# Design review: a nanobody against a nuclear transport factor 2 family protein

Target, a nuclear transport factor 2 family protein from a Planococcus species: MAIMKTRDFFEQVNQAFLDNDTSFIKENVTEDVVWTMAGEGVIRGKTAFVEFMEKMGMGDDRDGTLTIDNIITEGPQTAVIGKMTGTMEGTMKTYLYCDIYLLDEQQNGKIKELTSFVTEMKE

Starting nanobody, numbered sequentially along the chain: QVQLVESGGGVVQTGDSLMLSCTVSGHISSRYISGWFRQTPRKQREFVAAISADGTVAIYGNSVKGRFTVSRDNAKNMVYLRMNSLKPEDTAVYFCAVFKGGFPFLLSHVGYGYWGQGTQVTVSS

Predicted structure:
């Protein structure tokens, strides 16, 4: 049980990002974690990741949602696919996302890599 | 409410430096991440830089890393973008923004909920 990552775990990760809950993130990423936002940028290392969240986690961003439509797992990698919605500049907008997690089996499944893809749903 | 106003844009030569300013007004906490984005005539919105709420951590887009510096002065409610070694490819409308979304969208425009109207930067050959 403790070595498996379930849908509930990834929902907790999403909620931690929405809430800027750095305690959950600290416990669940490796020291050498790499977060890649595909085509945009990279954050390297747990210290940088957590420091960014700690310094940015005090905002009032309570109107966003981050839902999971599907989870696809192959070995240590899990693709979490879903939608982000919220009010942006007075208009509700919806985005599709795919977050690809690489888990470190030697560290009880802590997140070693996260690669994020995001695209706007144009309607 | 929250209003962002960019200033400092203009026409400069290749190799020049320019500093953009963003005034953040209203009752916004200095605890928000602020970012800079740019948009070319091809409607490609590109992440330029973001800075933590206390101004001590900055992240840069790959195309500007090493040339641009983001900073802030929370006592004045100002965010700055110093652009050095400007190239024609840096020609764009530059927008400042305040991050509102969750952490996974920090480097993407989809995470930003408050935007200025933009300031034009044009870099001549």
């Amino acid at each position: 049980m403790a070595i498996m990552k379930t849908r509930d775990f990834f929902e907790q990760v999403n909620q931690a990002f929405l809430d800027n809950d750095t305690s959950f993130i600290k416990e669940n990423v490796t020291e050498d974690v790499v977060w890649t936002m595909a085509g945009e940028g990279v954050i390297r290392g747990k210290t940088a990741f957590v420091e960014f969240m700690e310094k940015m986690g005090m905002g009032d961003d309570r109107d966003g949602t981050l839902t999971i439509d599907n989870i696809i797992t192959e070995g240590p990698q899990t693709a979490v696919i879903g939608k982000m919605t919220g009010t942006m500049e007075g208009t509700m907008k919806t985005y599709l996302y795919c977050d690809i997690y690489l888990l470190d089996e030697q560290q009880n499944g802590k997140i070693k890599e996260l690669t994020s893809f995001v695209t706007e749903m144009k309607e | 409410q929250v209003q962002l106003v960019e200033s400092g844009g203009g026409v400069v030569q290749t190799g020049d430096s320019l500093m953009l300013s963003c005034t953040v007004s209203g009752h916004i906490s200095s605890r928000y991440i602020s970012g800079w984005f740019r948009q070319t005539p091809r409607k490609q919105r590109e992440f330029v830089a973001a800075i933590s709420a206390d101004g001590t951590v900055a992240i840069y887009g790959n195309s500007v890393k090493g040339r641009f510096t983001v900073s802030r002065d929370n006592a004045k409610n100002m965010v700055y973008l110093r652009m050095n070694s400007l190239k024609p490819e840096d020609t764009a409308v530059y927008f400042c923004a305040v991050f509102k979304g969750g952490f996974p969208f920090l480097l993407s425009h989809v995470g930003y909920g408050y935007w200025g109207q933009g300031t034009q930067v044009t870099v001549s050959s």

Nothing was measured at the bench; all structures and effects on binding are a model's predictions.

## Round 1: Pro104 to Ser

In the binder's CDR3, Pro104 was changed to Ser. The starting design could not be placed reliably on the target, so the proline had no assignable contacts. The predicted effect was that binding became neither stronger nor weaker, and the starting design remained the incumbent. Ser104 only grazed target Phe17, Trp35, Met37, Leu66 and Ser116, and was probably too short to engage them.

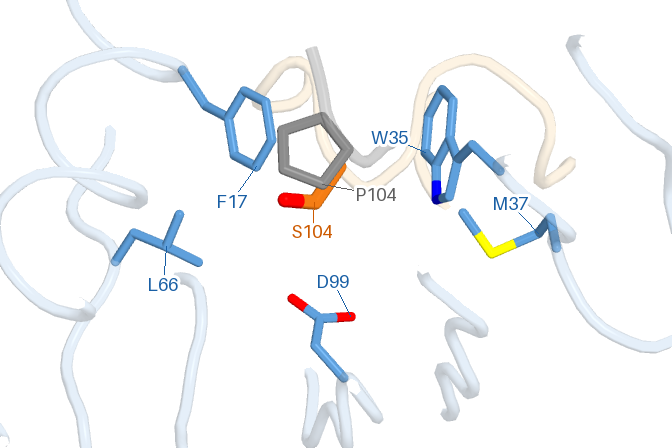
Pro104 to Ser, with the old side chain in gray, the new one in orange, and target Phe17, Trp35, Met37, Leu66 and Asp99 in blue. Each close-up shows one of several predicted models, with close polar atoms joined by dashes; only those that persist from model to model count as bonds in the text.

## Round 2: Tyr32 to Leu

Binder Tyr32, in CDR1 and likewise without assignable contacts, became Leu. Assessed against the target, the variant showed essentially no change in predicted affinity and was set aside. Leu32 made only glancing contact with target Asp60, whose carboxylate has little to offer an aliphatic side chain.

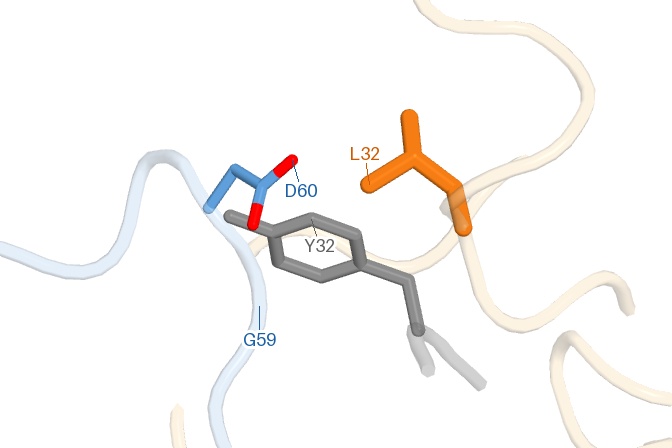
Tyr32 to Leu, with target Gly59 and Asp60.

## Round 3: Arg31 to Ser and Pro104 to Arg

Two binder edits came together, Arg31 to Ser in CDR1 and Pro104 to Arg in CDR3; neither old residue had defined partners. Given both, the nanobody was expected to bind far better, and it became the incumbent.

Arg104 formed a salt bridge with target Asp99 and packed against Met84, both on strands, while Ser31 had no lasting contact. Arginine plausibly suited this site by offering a long aliphatic stem and a charged tip, but neither edit was tried alone, so the credit could not be divided.

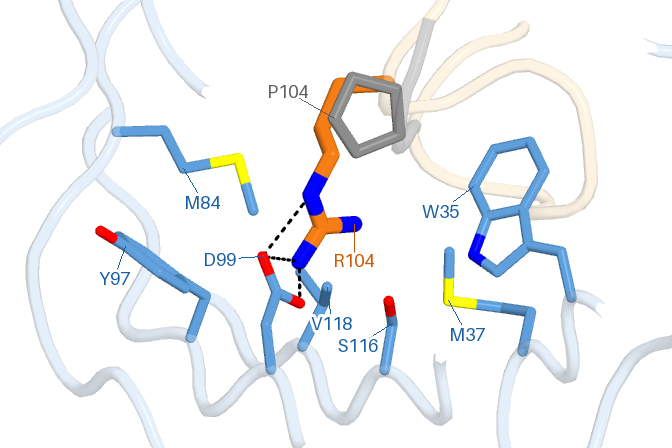
Pro104 to Arg, with target residues including Met84, Tyr97 and Asp99.

## Round 4: Leu107 to Glu

Leu107 in CDR3, which rested on the target's strand residues Trp35, Met37 and Ile43, became Glu. The prediction was that this variant would bind far worse, and it was dropped. It could no longer be placed on the target with confidence, probably because burying a carboxylate in a hydrophobic patch is costly.

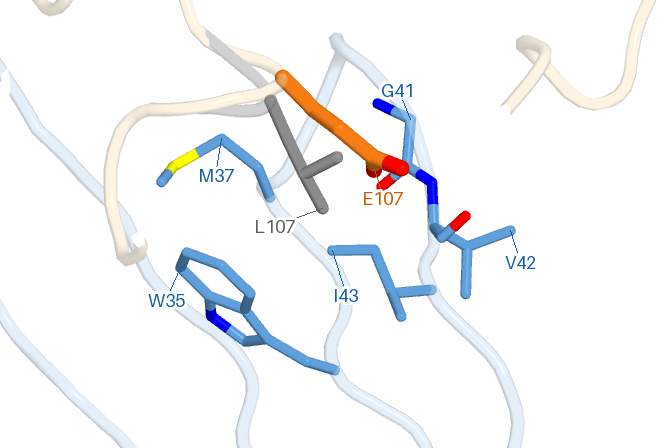
Leu107 to Glu, with target Trp35, Met37, Gly41, Val42 and Ile43.

## Round 5: Lys100 to Gln

Lys100 in CDR3, which lay against Met88 in a target loop, became Gln. The edit appeared to leave predicted affinity higher, and the variant became the incumbent.

Gln100 kept Met88 and added a hydrogen bond to target Asp61. Binder Val110 gained packing on target Val118, while binder Arg104 and Phe105 lost theirs on Met84 and Tyr95, respectively. The amide may have offered better hydrogen-bonding geometry than the longer lysine.

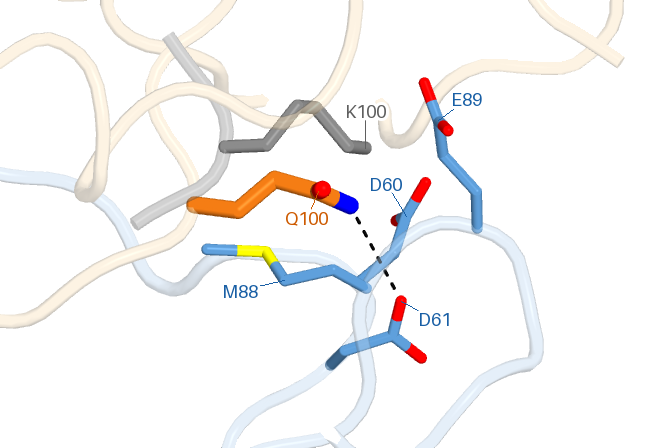
Lys100 to Gln, with target Asp60, Asp61, Met88 and Glu89.

## Round 6: Tyr112 to Met

Tyr112 in CDR3, which only brushed target Met88, became Met. Built from the incumbent, this variant was predicted to be much the weaker binder and was not kept.

Met112 brushed the same residue, but the pose moved. Binder Phe103 lost target Phe49 and Met53, and Arg104 lost Phe17, although binder Asp54, Arg104 and Phe105 picked up Lys55, Met84 and Tyr95, respectively. The tyrosine may have mattered by supporting the shape of CDR3.

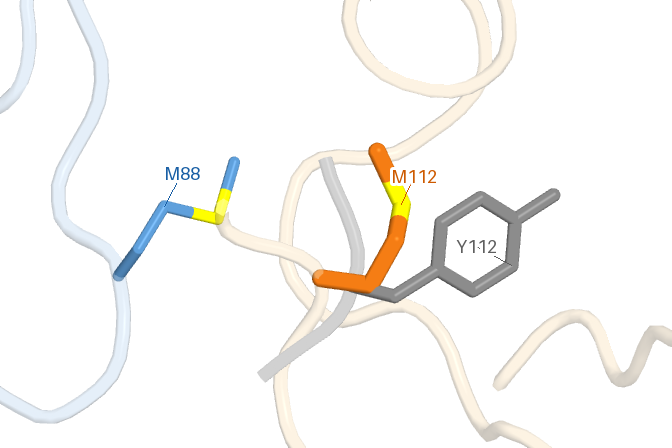
Tyr112 to Met, with target Met88 and the old binder laid onto the new pose.

## Round 7: Ala50 to Leu

Ala50 in CDR2, which sat against Phe52 on a target helix, became Leu. The predicted effect was weaker binding, so the incumbent stood.

Leu50 still met Phe52, and binder Ser52 and Phe105 gained packing on target Phe52 and Tyr95. However, binder Ser29 lost its hydrogen bond to target Asp60, and Val110 left target Val118. The added bulk may have disturbed a fit that needed only a methyl group.

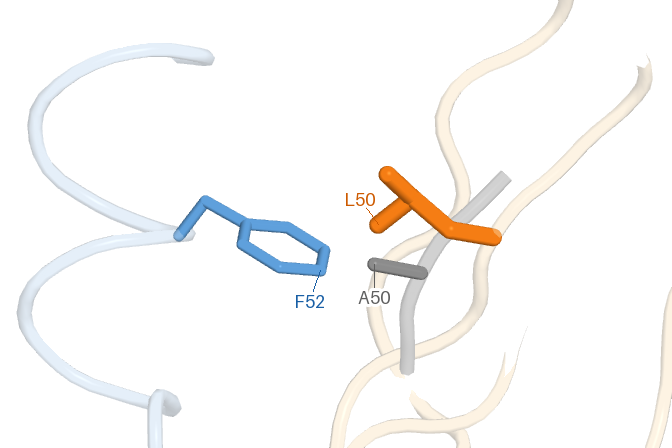
Ala50 to Leu, with target Phe52.

## Round 8: His109 to Ala

His109 in CDR3 became Ala. The histidine had packed against target Glu40 and hydrogen-bonded to it through both backbone and side chain. Assessed against the target, the variant showed a loss in predicted affinity and was discarded.

Ala109 merely skimmed target Met88. Binder Ser29, Ser108 and Val110 lost contacts with target Asp60, Met37 and Val118, though Arg104 regained Met84. The imidazole had probably helped hold this stretch of the loop against Glu40.

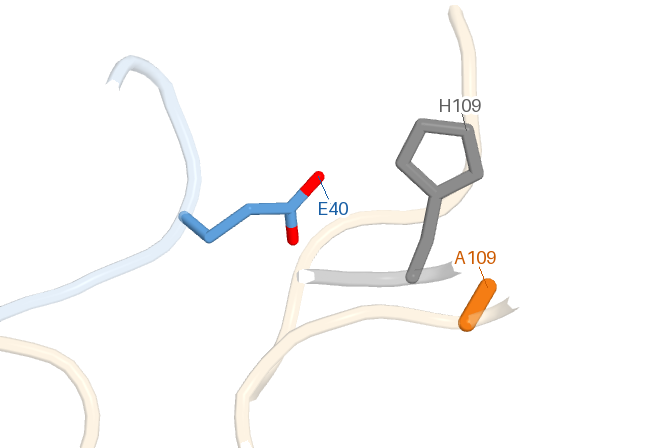
His109 to Ala, with target Glu40.

## Round 9: Gly111 to Ala

Gly111 in CDR3, in faint contact with target Met88, became Ala. Given this edit, the nanobody was expected to bind far worse, and glycine was retained.

Ala111 grazed target Tyr95, while binder Ser29, Val57 and Ser108 lost contacts with target Asp60, Phe52 and Met37. Such scattered losses from one methyl group suggested that the loop needed glycine's small size or backbone freedom.

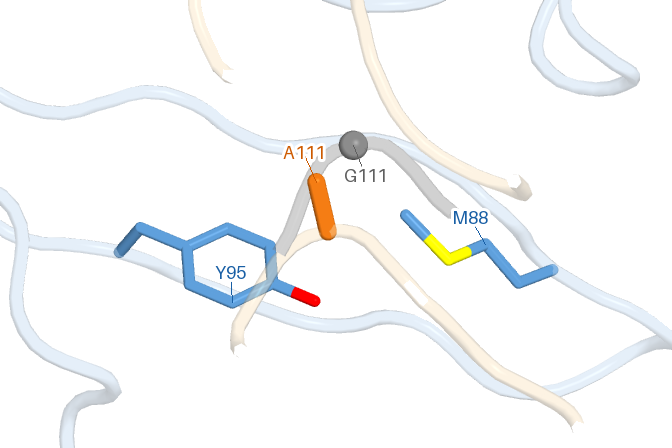
Gly111 to Ala, with target Met88 and Tyr95.

## Round 10: Gly102 to Leu

Gly102 in CDR3, in faint contact with target Met56, became Leu. The upshot was a variant predicted to bind better, and it became the incumbent.

Leu102 packed against Leu18 on a target helix. Binder Arg104 traded target Phe17 for Met84, and binder Ser29 and Val110 lost their contacts with Asp60 and Val118. Covering a hydrophobic side chain that glycine could not reach plausibly outweighed those losses.

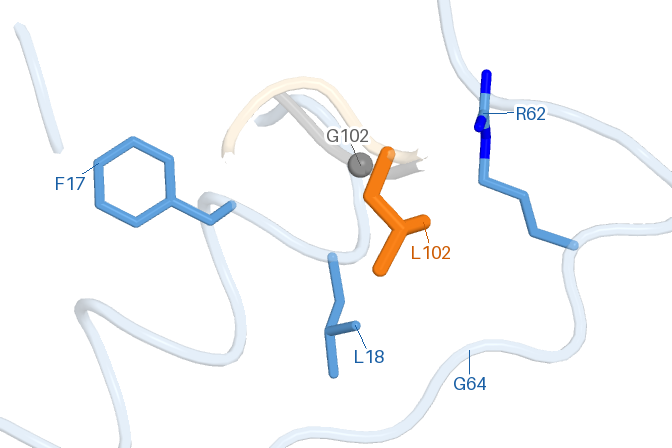
Gly102 to Leu, with target Phe17, Leu18, Arg62 and Gly64.

## Round 11: Phe103 to His

Phe103 in CDR3, nestled among target Phe17, Trp35, Phe49, Phe52, Met53 and Met56, became His. The edit appeared to leave predicted affinity much lower and was not carried forward.

His103 hydrogen-bonded to target Asn20 and the Phe17 backbone, and packed against those residues, Leu18, Phe52, Met53 and Gly57. It gave up Trp35, Phe49 and Met56. Among other rearrangements, binder Ile33 and Ala50 left target Phe52, while Val57 and Ile59 reached target Met56. The polar ring seemed to favor the edge of the hydrophobic pocket, where hydrogen bonds did not repay the lost burial.

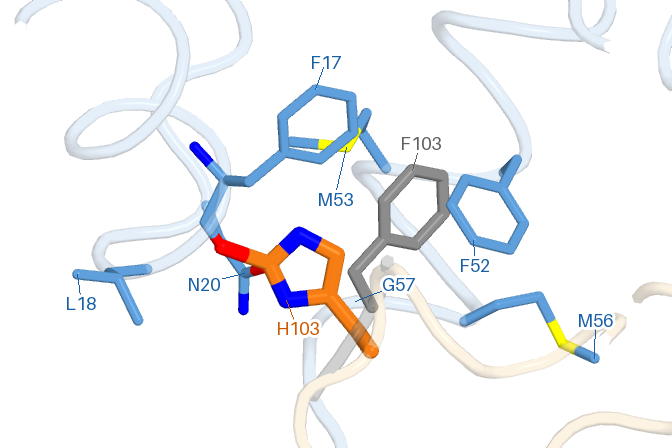
Phe103 to His, with target residues including Phe17, Asn20, Phe52 and Met53.

## Round 12: Thr56 to Ser

Thr56 in CDR2, hydrogen-bonded to Lys55 on a target helix, became Ser. Built from the incumbent, the variant was modelled as the weaker binder and was set aside. Ser56 kept the hydrogen bond, so the contacts did not explain the loss. Threonine's branching may have helped steady the loop.

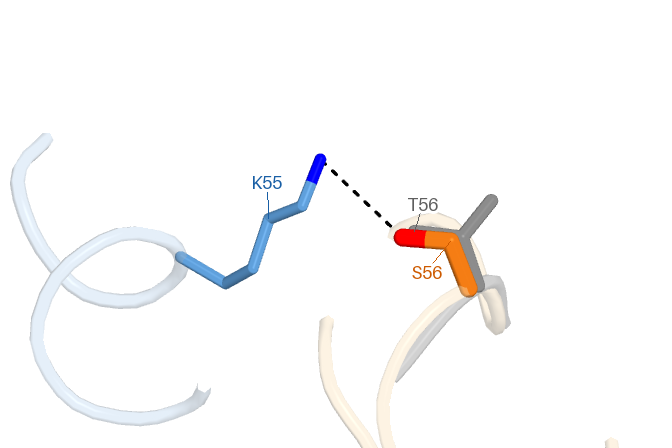
Thr56 to Ser, with target Lys55.

## Round 13: Val57 to Leu and Phe103 to His

Val57 to Leu in CDR2 was paired with Phe103 to His in CDR3. The valine had touched target Glu51, Phe52 and Lys55, and the phenylalanine had occupied the aromatic and methionine pocket. The predicted effect was much weaker binding, and neither edit was kept.

The pose shifted. Leu57 exchanged Phe52 for Met56, and His103 contacted only target Phe17 and Gly57. Despite some new packing elsewhere, binder Phe47 lost its backbone hydrogen bond with target Glu40, and Ile33 and Ala50 left target Phe52. Since the histidine alone had caused a large predicted loss, the leucine's contribution remained unknown.

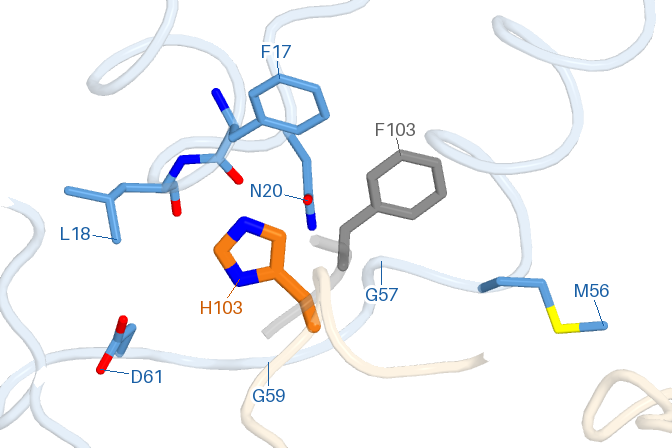
Phe103 to His, with target residues including Phe17, Leu18, Met56 and Gly57.

## Round 14: Phe99 to Met

Phe99 in CDR3, which leaned on target Met56, became Met. Assessed against the target, the variant showed a large loss in predicted affinity and was dropped.

Met99 found no stable partner. Binder Thr56 and Asn62 lost contacts with target Lys55 and Val42, although Leu102 and Val110 gained target Met84 and Val118. The rigid ring probably gave Met56 a broad surface that a flexible chain could not reproduce.

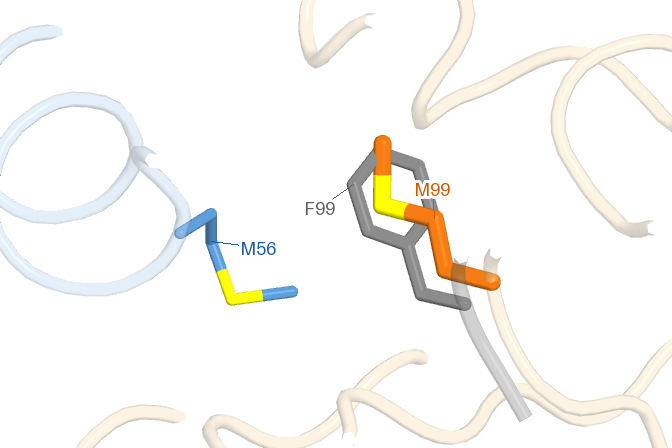
Phe99 to Met, with target Met56.

## Round 15: Gly111 to Ala

Binder Gly111, still only brushing target Met88, became Ala, this time in the incumbent carrying Leu102. Given the edit, the nanobody was expected to bind far worse, and the incumbent stood.

Ala111 again grazed target Tyr95. The pose moved, with binder Ile33 and Ala50 losing target Phe52 and Thr56 losing its bond to Lys55, while binder Leu106 gained Met56. A similar result in two backgrounds strengthened the case for a structural role for this glycine.

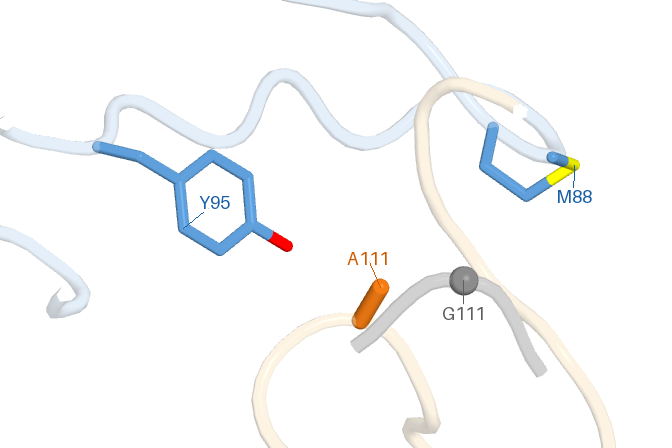
Gly111 to Ala, with target Met88 and Tyr95.

## Round 16: Phe103 to His and Leu107 to Met

Two CDR3 edits were combined: Phe103 to His, in the target's hydrophobic pocket, and Leu107 to Met, against target Trp35, Met37 and Ile43. The upshot was a variant expected to bind far worse, and it was discarded.

Met107 kept the leucine's partners and added Gly41 and Val42. His103 bonded to the target's Phe17 backbone but lacked Trp35, Phe49, Met53 and Met56, and binder Ile33, Ala50 and Val57 all left target Phe52. The histidine was the probable cause, given round 11; the methionine was never isolated.

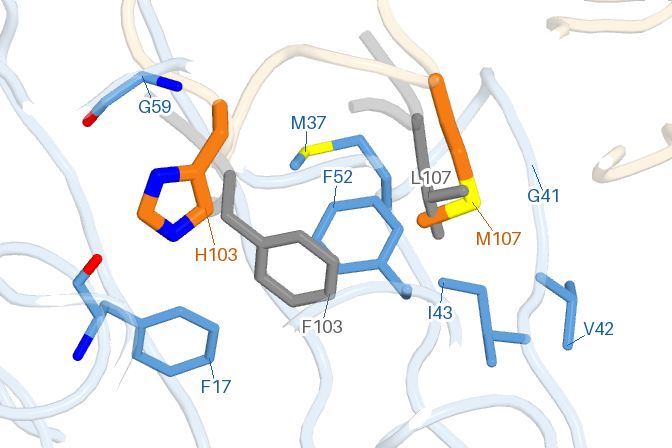
Phe103 to His and Leu107 to Met, with target residues including Phe17, Met37, Ile43 and Phe52.

## Round 17: Ala53 to Pro

Ala53 in CDR2, which had no persistent target contact, became Pro. The edit appeared to leave predicted affinity lower and was not kept. Pro53 lightly touched target Lys55 and Met58, which explained little. Its ring may have constrained the backbone between binder residues that engaged Lys55.

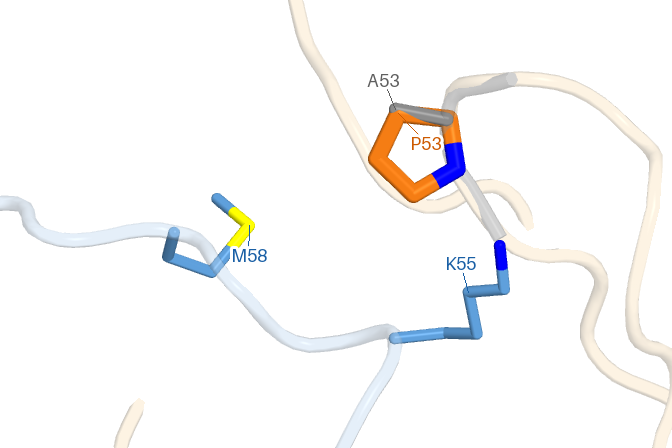
Ala53 to Pro, with target Lys55 and Met58.

## The final design

The best design was the incumbent from round 10, carrying Arg31 to Ser, Lys100 to Gln, Gly102 to Leu and Pro104 to Arg. It was predicted to bind far better than the start, although confidence in its modelled interface was only moderate.

Final sequence: QVQLVESGGGVVQTGDSLMLSCTVSGHISSSYISGWFRQTPRKQREFVAAISADGTVAIYGNSVKGRFTVSRDNAKNMVYLRMNSLKPEDTAVYFCAVFQGLFRFLLSHVGYGYWGQGTQVTVSS

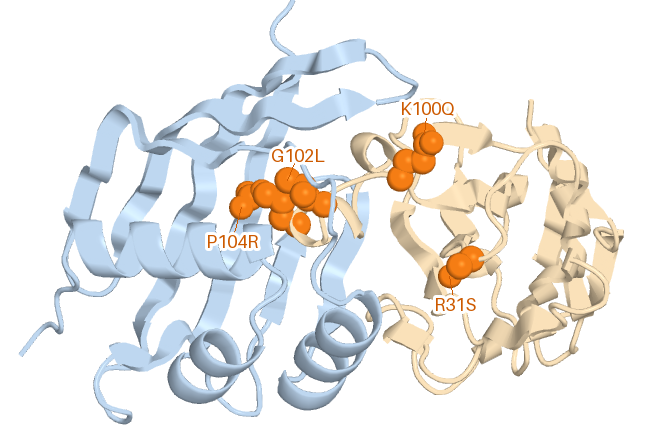
The whole final complex, with the target in pale blue, the binder in pale orange and the side chains that differ from the start as orange spheres.

## What this target wants from a binder

The predictions favored a hydrophobic CDR3 set against the target's helices and strands. Binder Phe103 filled the pocket lined by Phe17, Trp35, Phe49, Phe52, Met53 and Met56, and Leu107 covered target Trp35, Met37 and Ile43. An aromatic ring at binder position 99 suited target Met56, and a leucine at 102 reached target Leu18.

Around that core, they favored matched polar partners: binder His109 for target Glu40, and Arg104 for target Asp99, though the arginine arrived together with Ser31. Glutamine was preferred to lysine at binder position 100, even though its bond to target Asp61 was not among the final contacts.

On the target helix, binder Ile33, Ala50, Val57 and Ile59 surrounded Phe52, while binder Asp54 and Thr56 engaged Lys55. Framework residues Phe47 and Asn62 made backbone hydrogen bonds with target Glu40 and Val42. Of these, only positions 50 and 56 were edited alone, and they favored a small alanine and a branched threonine.

The predictions argued against a polar ring at binder position 103, a negative charge at 107, truncation at 109 and proline at 53. They also favored keeping Gly111 and Tyr112, which scarcely touched the target but whose replacements brought large predicted losses, probably by disturbing the shape of CDR3.